# Shaping a minibinder against a fish CARD domain-containing protein

The target was a CARD domain-containing protein from the fish group Percomorphaceae, and the sequence used may represent a single domain of it. The binding site lay mostly on its helices, where a hydrophobic patch was bordered by charged residues and both ends of the chain.

Target sequence: EKMLKFVRTQFIKSVSEPVLKILLDKLLDQGVITDDEMEPISGTAERADKARDLINTVRRKGTDASLALITALHEEDPFLSDKLFSDKKLE

Starting minibinder, 91 residues: NSSSYIDMKDARRLLQRLLKAAKKAKNKKGIMRAIRRVIKKEKNEDYAEILKKVLKKVDKRDDDESPVDLLFFIVPIFYRQFRKKKAALAQ

The two are predicted to dock like this:
């Protein structure tokens, strides 16, 4: 829970709009989120609100969805992923 | 730069196999057992080394830590070890 809470906060603060769009596409293509879930997220104009809606949606769907988001983030933005998961925080 | 030894798509597939196996476990010991099984089946020595380092990090976690938090811990550690190994192979 501690790691998940930290990841959520930093994700919302730091993820870029272009990366968010790619993450949404990947999660839809993988079947992690549905079109009905993606539509309100994609329609949210403010970047931080969009990021919040995305991570809250995958958290509500459960562990598999949350893991899929974290995995996709690491693939698409390794710099942000390193920042979120620094060795100091994980040790 | 040579991606013929390890690459991101293969790493993602390996991570998904690991998480699927570890998800069934009820505690740290079960998660560690799942990691060991994946290591035993892994034919690529570089991926096996990555997984052994993940196992070492999981072993240092508290025995009472929730299995869900351990799964979330595994993802960033796996990718950090993958990136370190990929960088080492490129040199």
């Amino acid at each position: 829970e501690k790691m998940l809470k930290f990841v959520r906060t930093q994700f919302i603060k730091s993820v870029s709009e272009p990366v968010l769009k790619i993450l949404l596409d990947k999660l839809l293509d993988q079947g992690v989120i549905t079109d009905d879930e993606m539509e309100p997220i994609s329609g949210t104009a403010e970047r931080a609100d969009k990021a919040r809606d995305l991570i809250n949606t995958v958290r509500r769907k459960g562990t598999d969805a949350s893991l899929a988001l974290i995995t996709a983030l690491h693939e698409e933005d390794p710099f942000l992923s390193d920042k979120l998961f620094s060795d100091k925080k994980l040790e | 730069n040579s991606s013929s030894y390890i690459d991101m798509k293969d790493a993602r597939r390996l991570l998904q196999r690991l998480l699927k196996a570890a998800k069934k476990a009820k505690n740290k010991k079960g998660i560690m057992r799942a990691i060991r099984r994946v290591i035993k089946k892994e034919k690529n020595e570089d991926y096996a080394e990555i997984l052994k380092k993940v196992l070492k990090k999981v072993d240092k976690r508290d025995d009472d830590e929730s299995p869900v938090d351990l799964l979330f811990f595994i993802v960033p550690i796996f990718y950090r070890q993958f990136r370190k190994k990929k960088a080492a192979l490129a040199q």

All structures described here were computed, and every gain, loss or unchanged result was likewise a prediction rather than a measurement.

The starting binder met the target mainly through helix 4. Its Phe72, Phe73, Val75, Pro76 and Tyr79 formed a largely nonpolar face, flanked by Asp69 near the target's N-terminus and by Arg80 and Arg83 near the target's Asp87 and Asp82. From binder helix 1, Arg12 and Lys23 formed salt bridges with the target's Glu75 and Asp64. Each variant was built from, and compared with, the best design up to that point, called the working design.

## Helix 4 and the two ends of the target chain

The first variant combined P76I and R80K, and computed binding went up. Pro76 had rested against the target's Phe85 and Leu90, and isoleucine kept both contacts while also reaching Met3. Lys80 preserved the salt bridge to the target's Asp87 but lacked arginine's hydrogen bond to the Phe85 backbone. A larger hydrophobic residue, better suited to a helix than proline, plausibly helped, although the changes were not tested separately. This variant became the working design.

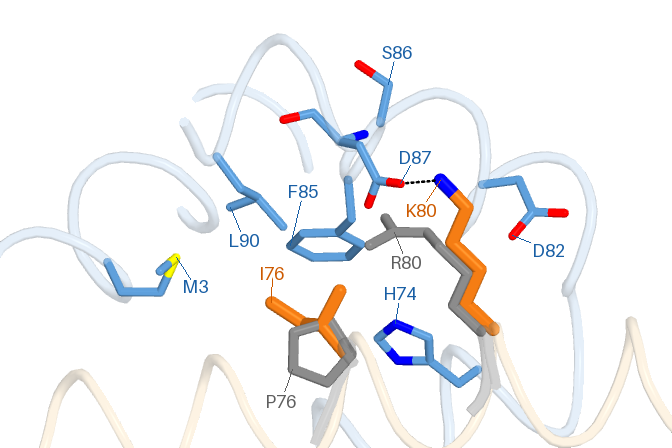
P76I and R80K near the target's Met3, Phe85, Asp87 and Leu90, with old side chains in gray, new ones in orange and target residues in blue. Throughout, dashed lines are the polar contacts of just the one model drawn; a bond that most other predictions lack is treated as absent in the text.

D69N produced a predicted loss. The binder's Asp69 had hydrogen-bonded to the backbone of the target's Glu1 and Lys2 and lain against Glu1 and Met3, whereas asparagine only grazed Lys2. The binder's Phe73 also lost touch with the target's Met3. Since asparagine is close to aspartate in size, the negative charge probably mattered: a carboxylate suits the exposed backbone NH groups at the start of a helix.

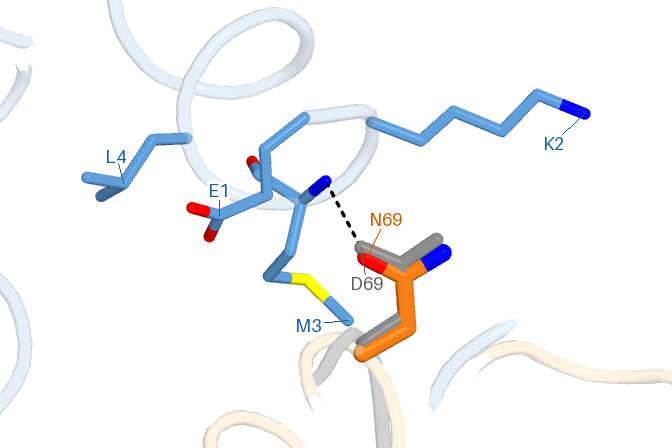
D69N beside the target's Glu1, Lys2, Met3 and Leu4.

Proline at the same position, D69P, also ranked worse. It made no lasting contact with the target, and the binder's Phe72 and Phe73 came away from the target's Leu4 and Met3, respectively. Proline's side chain cannot form hydrogen bonds, and the wider losses suggested that aspartate had also helped hold the target's N-terminal segment against those aromatic rings.

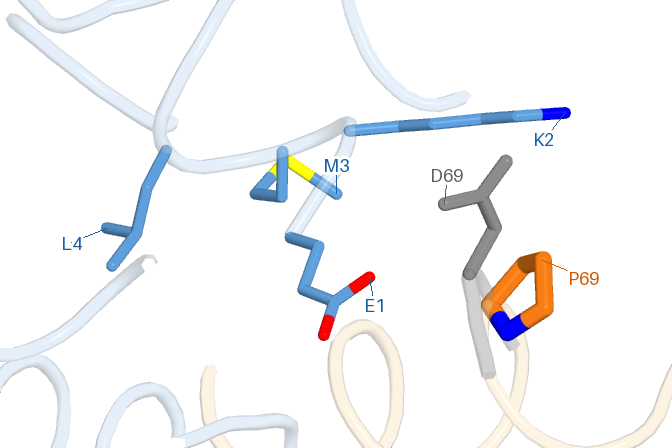
D69P with the target's Glu1 through Leu4.

F73Y left computed binding about the same, and the working design kept phenylalanine. Phe73 had touched the target's Met3 and Leu90, while tyrosine retained only Met3. A hydrogen bond from the binder's loop residue Arg61 to the target's Leu90 backbone disappeared too. Those contacts were apparently either modest contributors or offset in some way the contacts did not reveal.

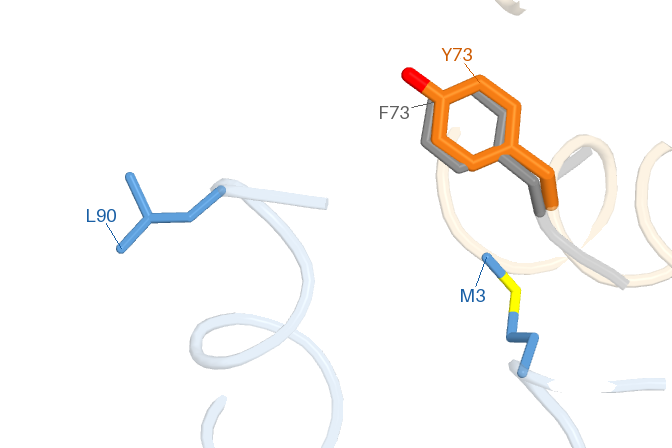
F73Y near the target's Met3 and Leu90.

## The C-terminal turns of helix 4

With R83P, computed binding went down. The binder's Arg83 had lain against the target's Pro78 and formed a salt bridge with Asp82, and proline did neither. The neighboring binder residue, Lys84, took over the salt bridge, but this evidently was not enough. Both the missing arginine contacts and strain from proline in a helix could have contributed.

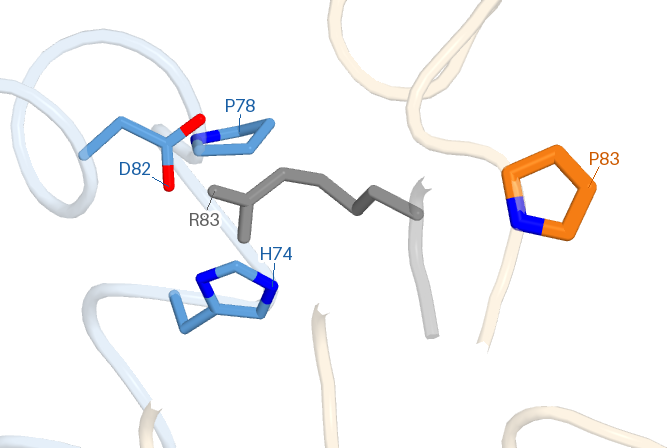
R83P alongside the target's His74, Pro78 and Asp82.

The Y79T variant underperformed in silico. Tyr79 had set its ring against the target's Thr71 and His74 and hydrogen-bonded to Glu75. With threonine, the binder could not be placed reliably on the target, so no new contacts could be read. A short, branched side chain probably could supply neither the ring's broad surface nor the reach of its hydroxyl.

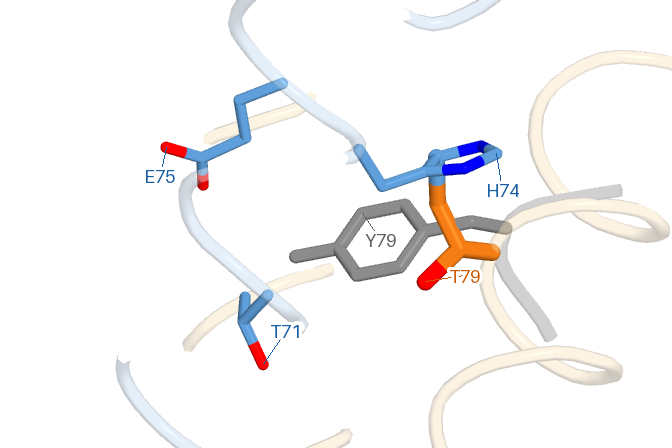
Y79T with the target's Thr71, His74 and Glu75.

K80P made no appreciable difference to predicted binding and was not adopted. Lysine's salt bridge to the target's Asp87 gave way to a contact between proline and the target's His74. Nearby, the binder's Val75 gained contact with the target's Leu67 and a backbone hydrogen bond to His74, while the binder's Ile76 reached the target's Val7. These additions may have balanced the lost charge pair.

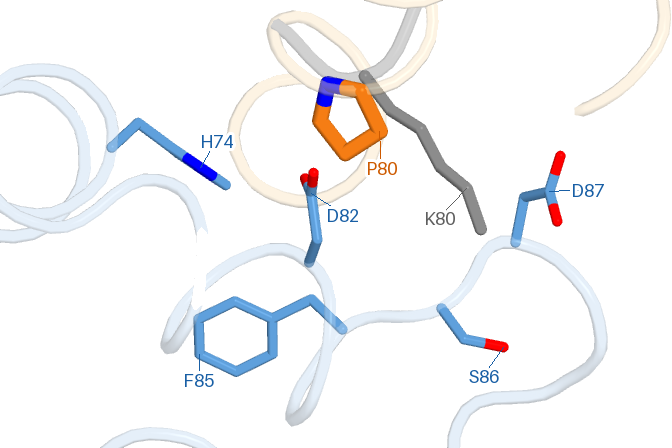
K80P near the target's His74, Asp82, Phe85 and Asp87.

## The central hydrophobic patch

Together, E65Y and F72P were predicted to diminish binding. Glu65, in a binder loop, had made no consistent contact with the target, but Phe72 had nestled among the target's Met3, Leu4, Ser66, Leu67 and Ile70. The variant yielded no trustworthy model of the complex. Removing so well surrounded a ring was the likelier cause, though an effect of the loop change could not be excluded.

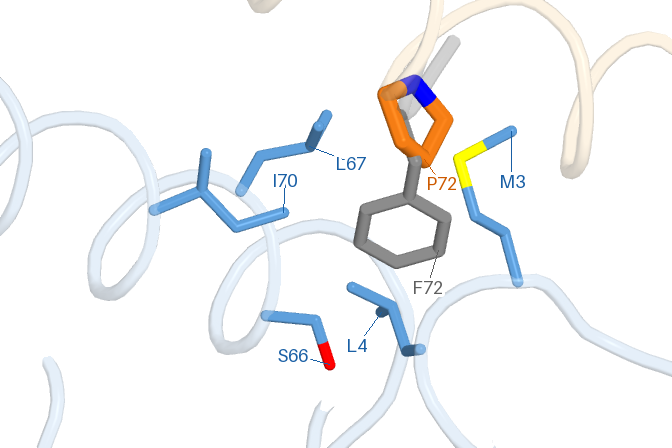
F72P among the target's Met3, Leu4, Ser66, Leu67 and Ile70.

V75S ranked worse than the working design. Valine had only skimmed the target's Leu67, Ile70 and Thr71, and serine made similarly light contact with Leu67, Ile70 and His74. Elsewhere, the binder's Arg61 and Asp69 lost their respective contacts with the target's Leu90 and Met3. Even a loosely fitted position may prefer a nonpolar residue, since a hydroxyl beside hydrophobic side chains gives up water with little in return.

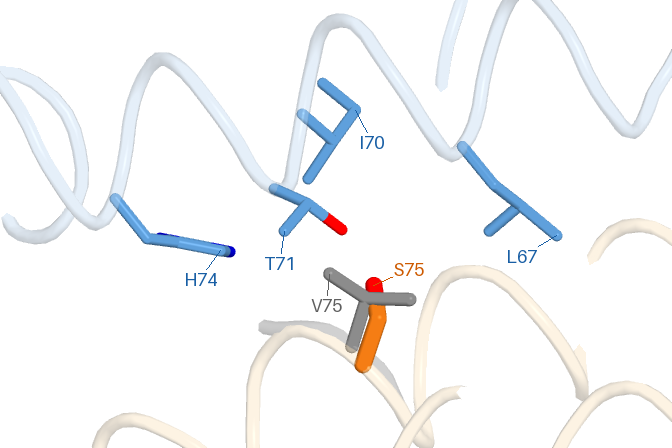
V75S facing the target's Leu67, Ile70, Thr71 and His74.

## Around the target's Met3 and Leu90

A variant carrying D69E, I76P and K80R gave a predicted loss. The latter two changes restored starting residues, but not all their original contacts. Pro76 touched only the target's Phe85, giving up isoleucine's contacts with Met3 and Leu90, and Arg80 did not keep the salt bridge to the target's Asp87. Glu69 retained only the hydrogen bond to the target's Glu1 backbone. With contacts thinning at every changed position, no single change could be blamed.

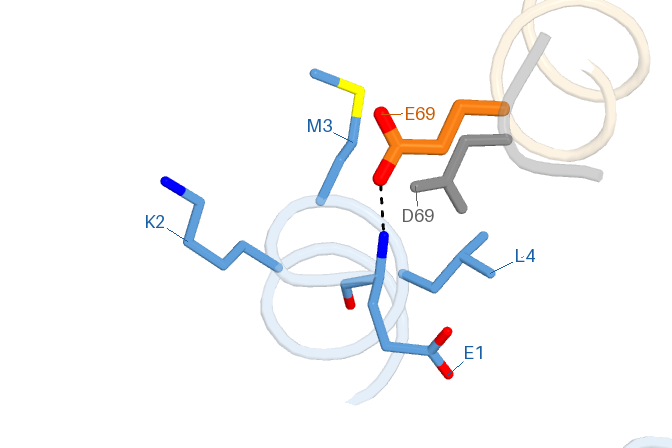
D69E beside the target's Glu1, Lys2, Met3 and Leu4.

F73R was predicted to boost binding. Like phenylalanine, arginine lay against the target's Met3, but it exchanged the packing against Leu90 for a hydrogen bond to that residue's backbone. Arginine may have suited this spot because its nonpolar stem can cover methionine while its tip reaches a backbone carbonyl, a bond that tyrosine had not made. Arg73 entered the working design.

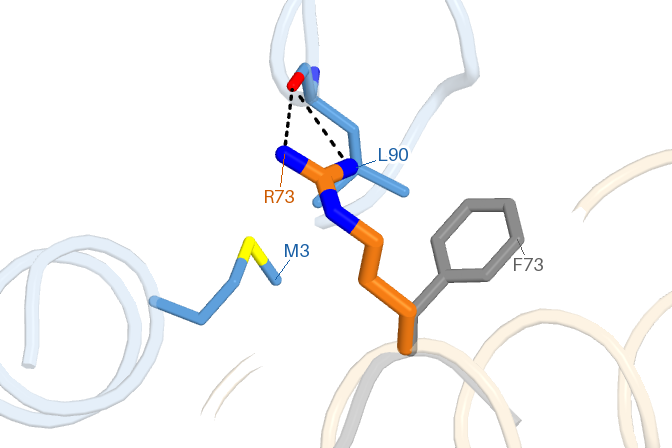
F73R with the target's Met3 and Leu90.

Tried alone on this new background, D69E sent computed binding down. Aspartate had been both nestling against the target's Glu1, Lys2 and Met3 and hydrogen-bonding to their backbone. Glutamate kept the bonds to Glu1 and Lys2 but lost the one to Met3, along with the close packing. Because the charge was unchanged, the result suggested that side-chain length mattered here as well.

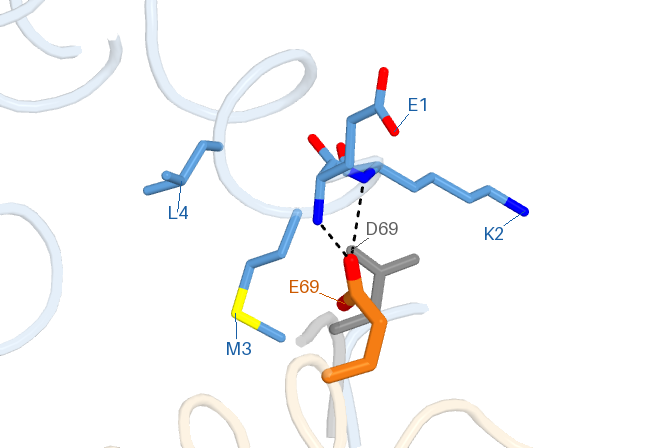
D69E next to the target's Glu1 through Leu4.

The combination of K53E, D69E and R73K brought a large predicted loss. Position 53, on binder helix 3, had no persistent target contact before or after. Glu69 touched the target's Lys2 but made none of aspartate's backbone hydrogen bonds. Lys73 rested against the target's Leu90 without arginine's hydrogen bond or Met3 contact, and the binder's Phe72 lost the target's Leu4. The hold on the target's N-terminus seemed to loosen broadly, although the share due to each change was unknown.

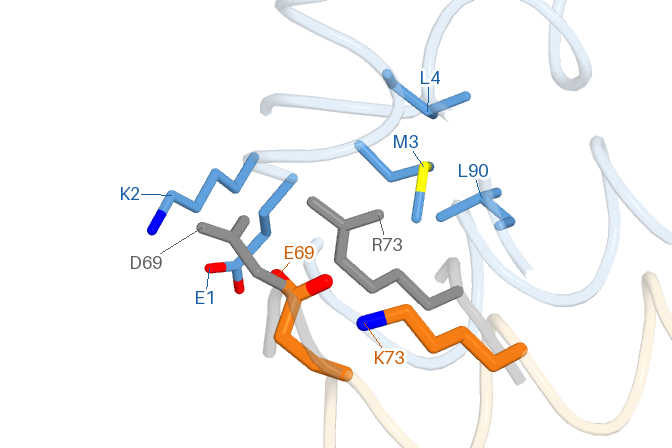
D69E and R73K near the target's Glu1, Lys2, Met3, Leu4 and Leu90.

## The edges of the helix 4 face and helix 1

K80P, now made in the presence of Arg73, outperformed the working design in silico and was carried forward. The salt bridge to the target's Asp87 vanished, and proline merely brushed Asp82. Other contacts were lost too, including the hydrogen bond from the binder's Asp69 to the target's Met3 backbone. The contacts did not explain the gain. The same change had been neutral earlier, a reminder that a result can depend on the surrounding sequence.

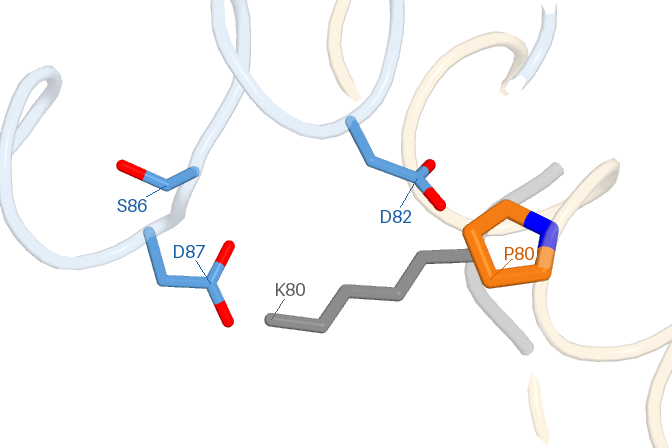
K80P with the target's Asp82, Ser86 and Asp87.

V75I ranked about level with the working design, so valine stayed. Valine had leaned on the target's Ile70, and isoleucine extended that contact to Leu67 and His74. There appeared to be room for a slightly larger hydrophobic side chain, but touching more of the target did not by itself improve the prediction.

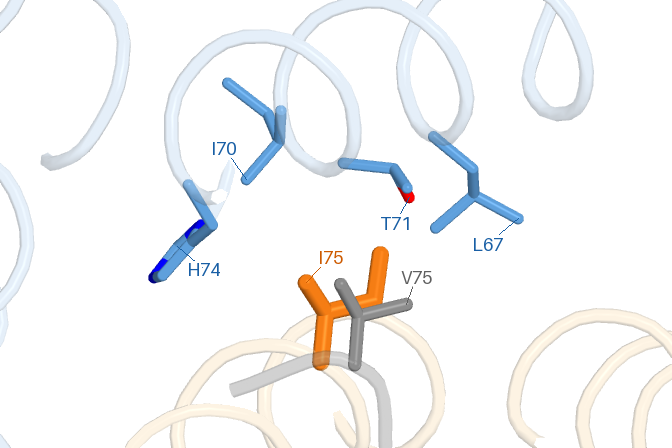
V75I facing the target's Leu67, Ile70, Thr71 and His74.

Pairing R12K with V68K lowered computed binding. On binder helix 1, Lys12 kept arginine's salt bridge to the target's Glu75, now also pressing against that residue, and remained near the like-charged Lys26 of the target. Lys68, like valine, only grazed the target's Thr63. The clearest loss was indirect, as the binder's Tyr79 no longer touched or hydrogen-bonded to the target's Glu75. Lys12 may have disturbed this shared partner, but the two changes were not separated.

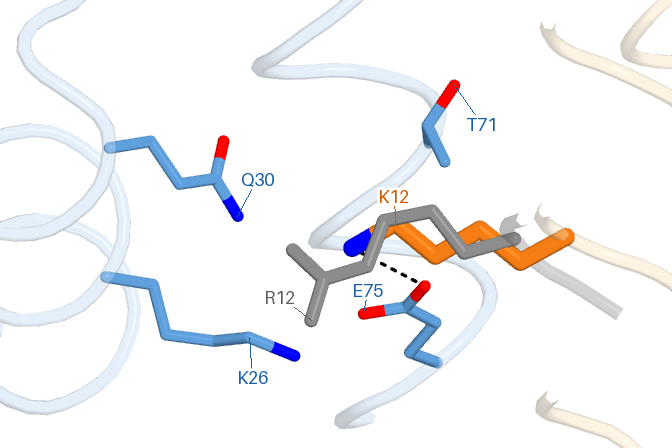
R12K near the target's Lys26, Gln30, Thr71 and Glu75.

M8Q, L14V and V75I together delivered a predicted gain. On binder helix 1, Gln8 settled against the target's Glu75, where methionine had made no stable contact, while position 14 stayed off the interface. Ile75 touched the target's Leu67 and His74 in place of valine's contact with Ile70. Since V75I alone had been neutral, the helix 1 changes probably contributed, either on their own or in concert with it. All three joined the working design.

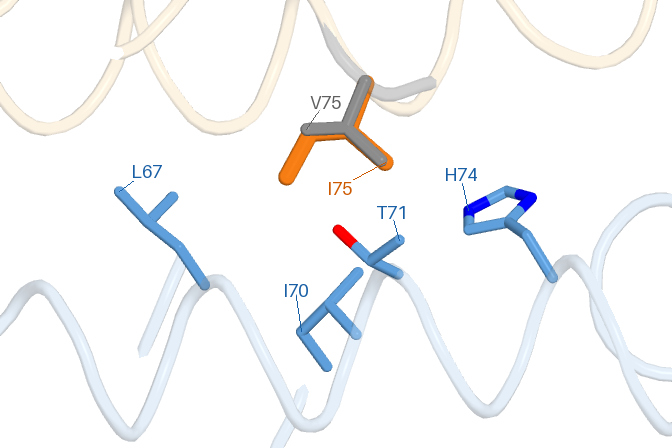
V75I alongside the target's Leu67, Ile70, Thr71 and His74.

## The N-terminal turns of helix 4

The F72E variant ranked far worse. Phe72 had still been seated among the target's Met3, Leu4, Ser66, Leu67 and Ile70, and with glutamate no dependable binding arrangement emerged. The change likely both removed hydrophobic packing and presented a charge to a mostly nonpolar pocket. Unlike the earlier variant containing F72P, this one isolated the position.

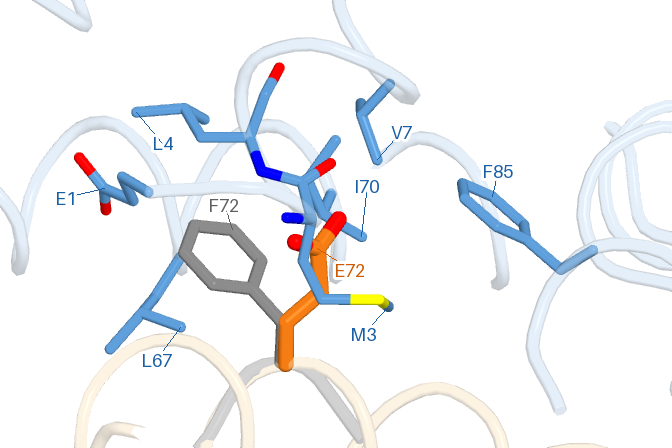
F72E laid onto the earlier design's pose, with the target's Met3, Leu4, Val7, Leu67, Ile70 and Phe85.

V68S was predicted to diminish binding. Valine had rested against the target's Glu1, whereas serine made only glancing contact with Thr63. The adjacent binder residue, Asp69, also lost its packing against the target's Met3. Valine may have helped seat this end of the helix, a reading consistent with the earlier loss for the variant containing V68K.

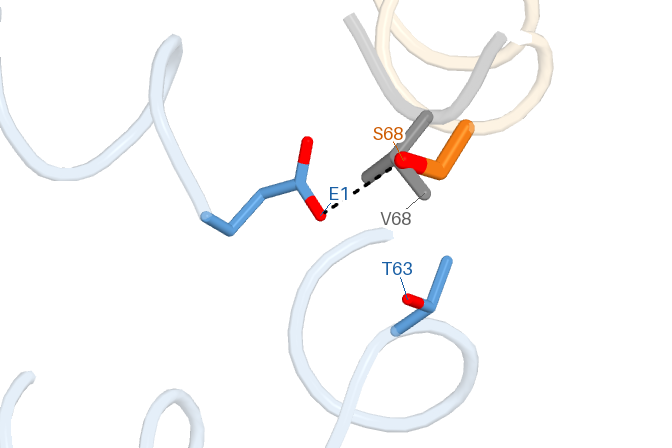
V68S near the target's Glu1 and Thr63.

## The interface as a whole

The best design overall was the working design formed by adding M8Q, L14V and V75I. Relative to the starting sequence it also carried F73R, P76I and R80P, the last reached by way of lysine. It ranked far better than the start in silico, and its interface was predicted with confidence.

Final sequence: NSSSYIDQKDARRVLQRLLKAAKKAKNKKGIMRAIRRVIKKEKNEDYAEILKKVLKKVDKRDDDESPVDLLFRIIIIFYPQFRKKKAALAQ

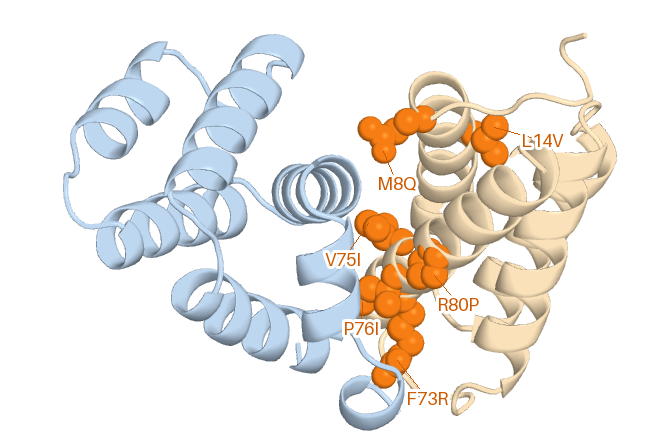
The whole final complex, with the target in pale blue, the binder in pale orange and side chains that differ from the start as orange spheres.

The predictions favored a binder helix with a hydrophobic center. Phe72 filled the pocket around the target's Leu4, Leu67 and Ile70, and Tyr79 combined ring packing against the target's Thr71 and His74 with a hydrogen bond to Glu75. Branched nonpolar residues completed this face, with valine at binder position 68, valine or isoleucine at 75 and, in the best design, isoleucine at 76 against the target's Phe85 and Leu90.

Around that center, the predictions favored specific polar partners: a short, negative aspartate at binder position 69 for the target's N-terminal backbone, arginine at 73 for the target's Met3 and Leu90 backbone, and arginine at 83 for the target's Asp82. The best design also set Gln8 and Arg12 against the target's Glu75, and Lys23 against the target's Asp64. A salt bridge from binder position 80 appeared dispensable.

The changes to avoid, by these predictions, were giving up the aromatic rings at binder positions 72 and 79, altering the charge or length of Asp69, and placing serine at 68 or 75. Proline depended on its setting: it was disfavored at 69 and 83, where it removed apparently useful side chains, but tolerated or preferred at 80.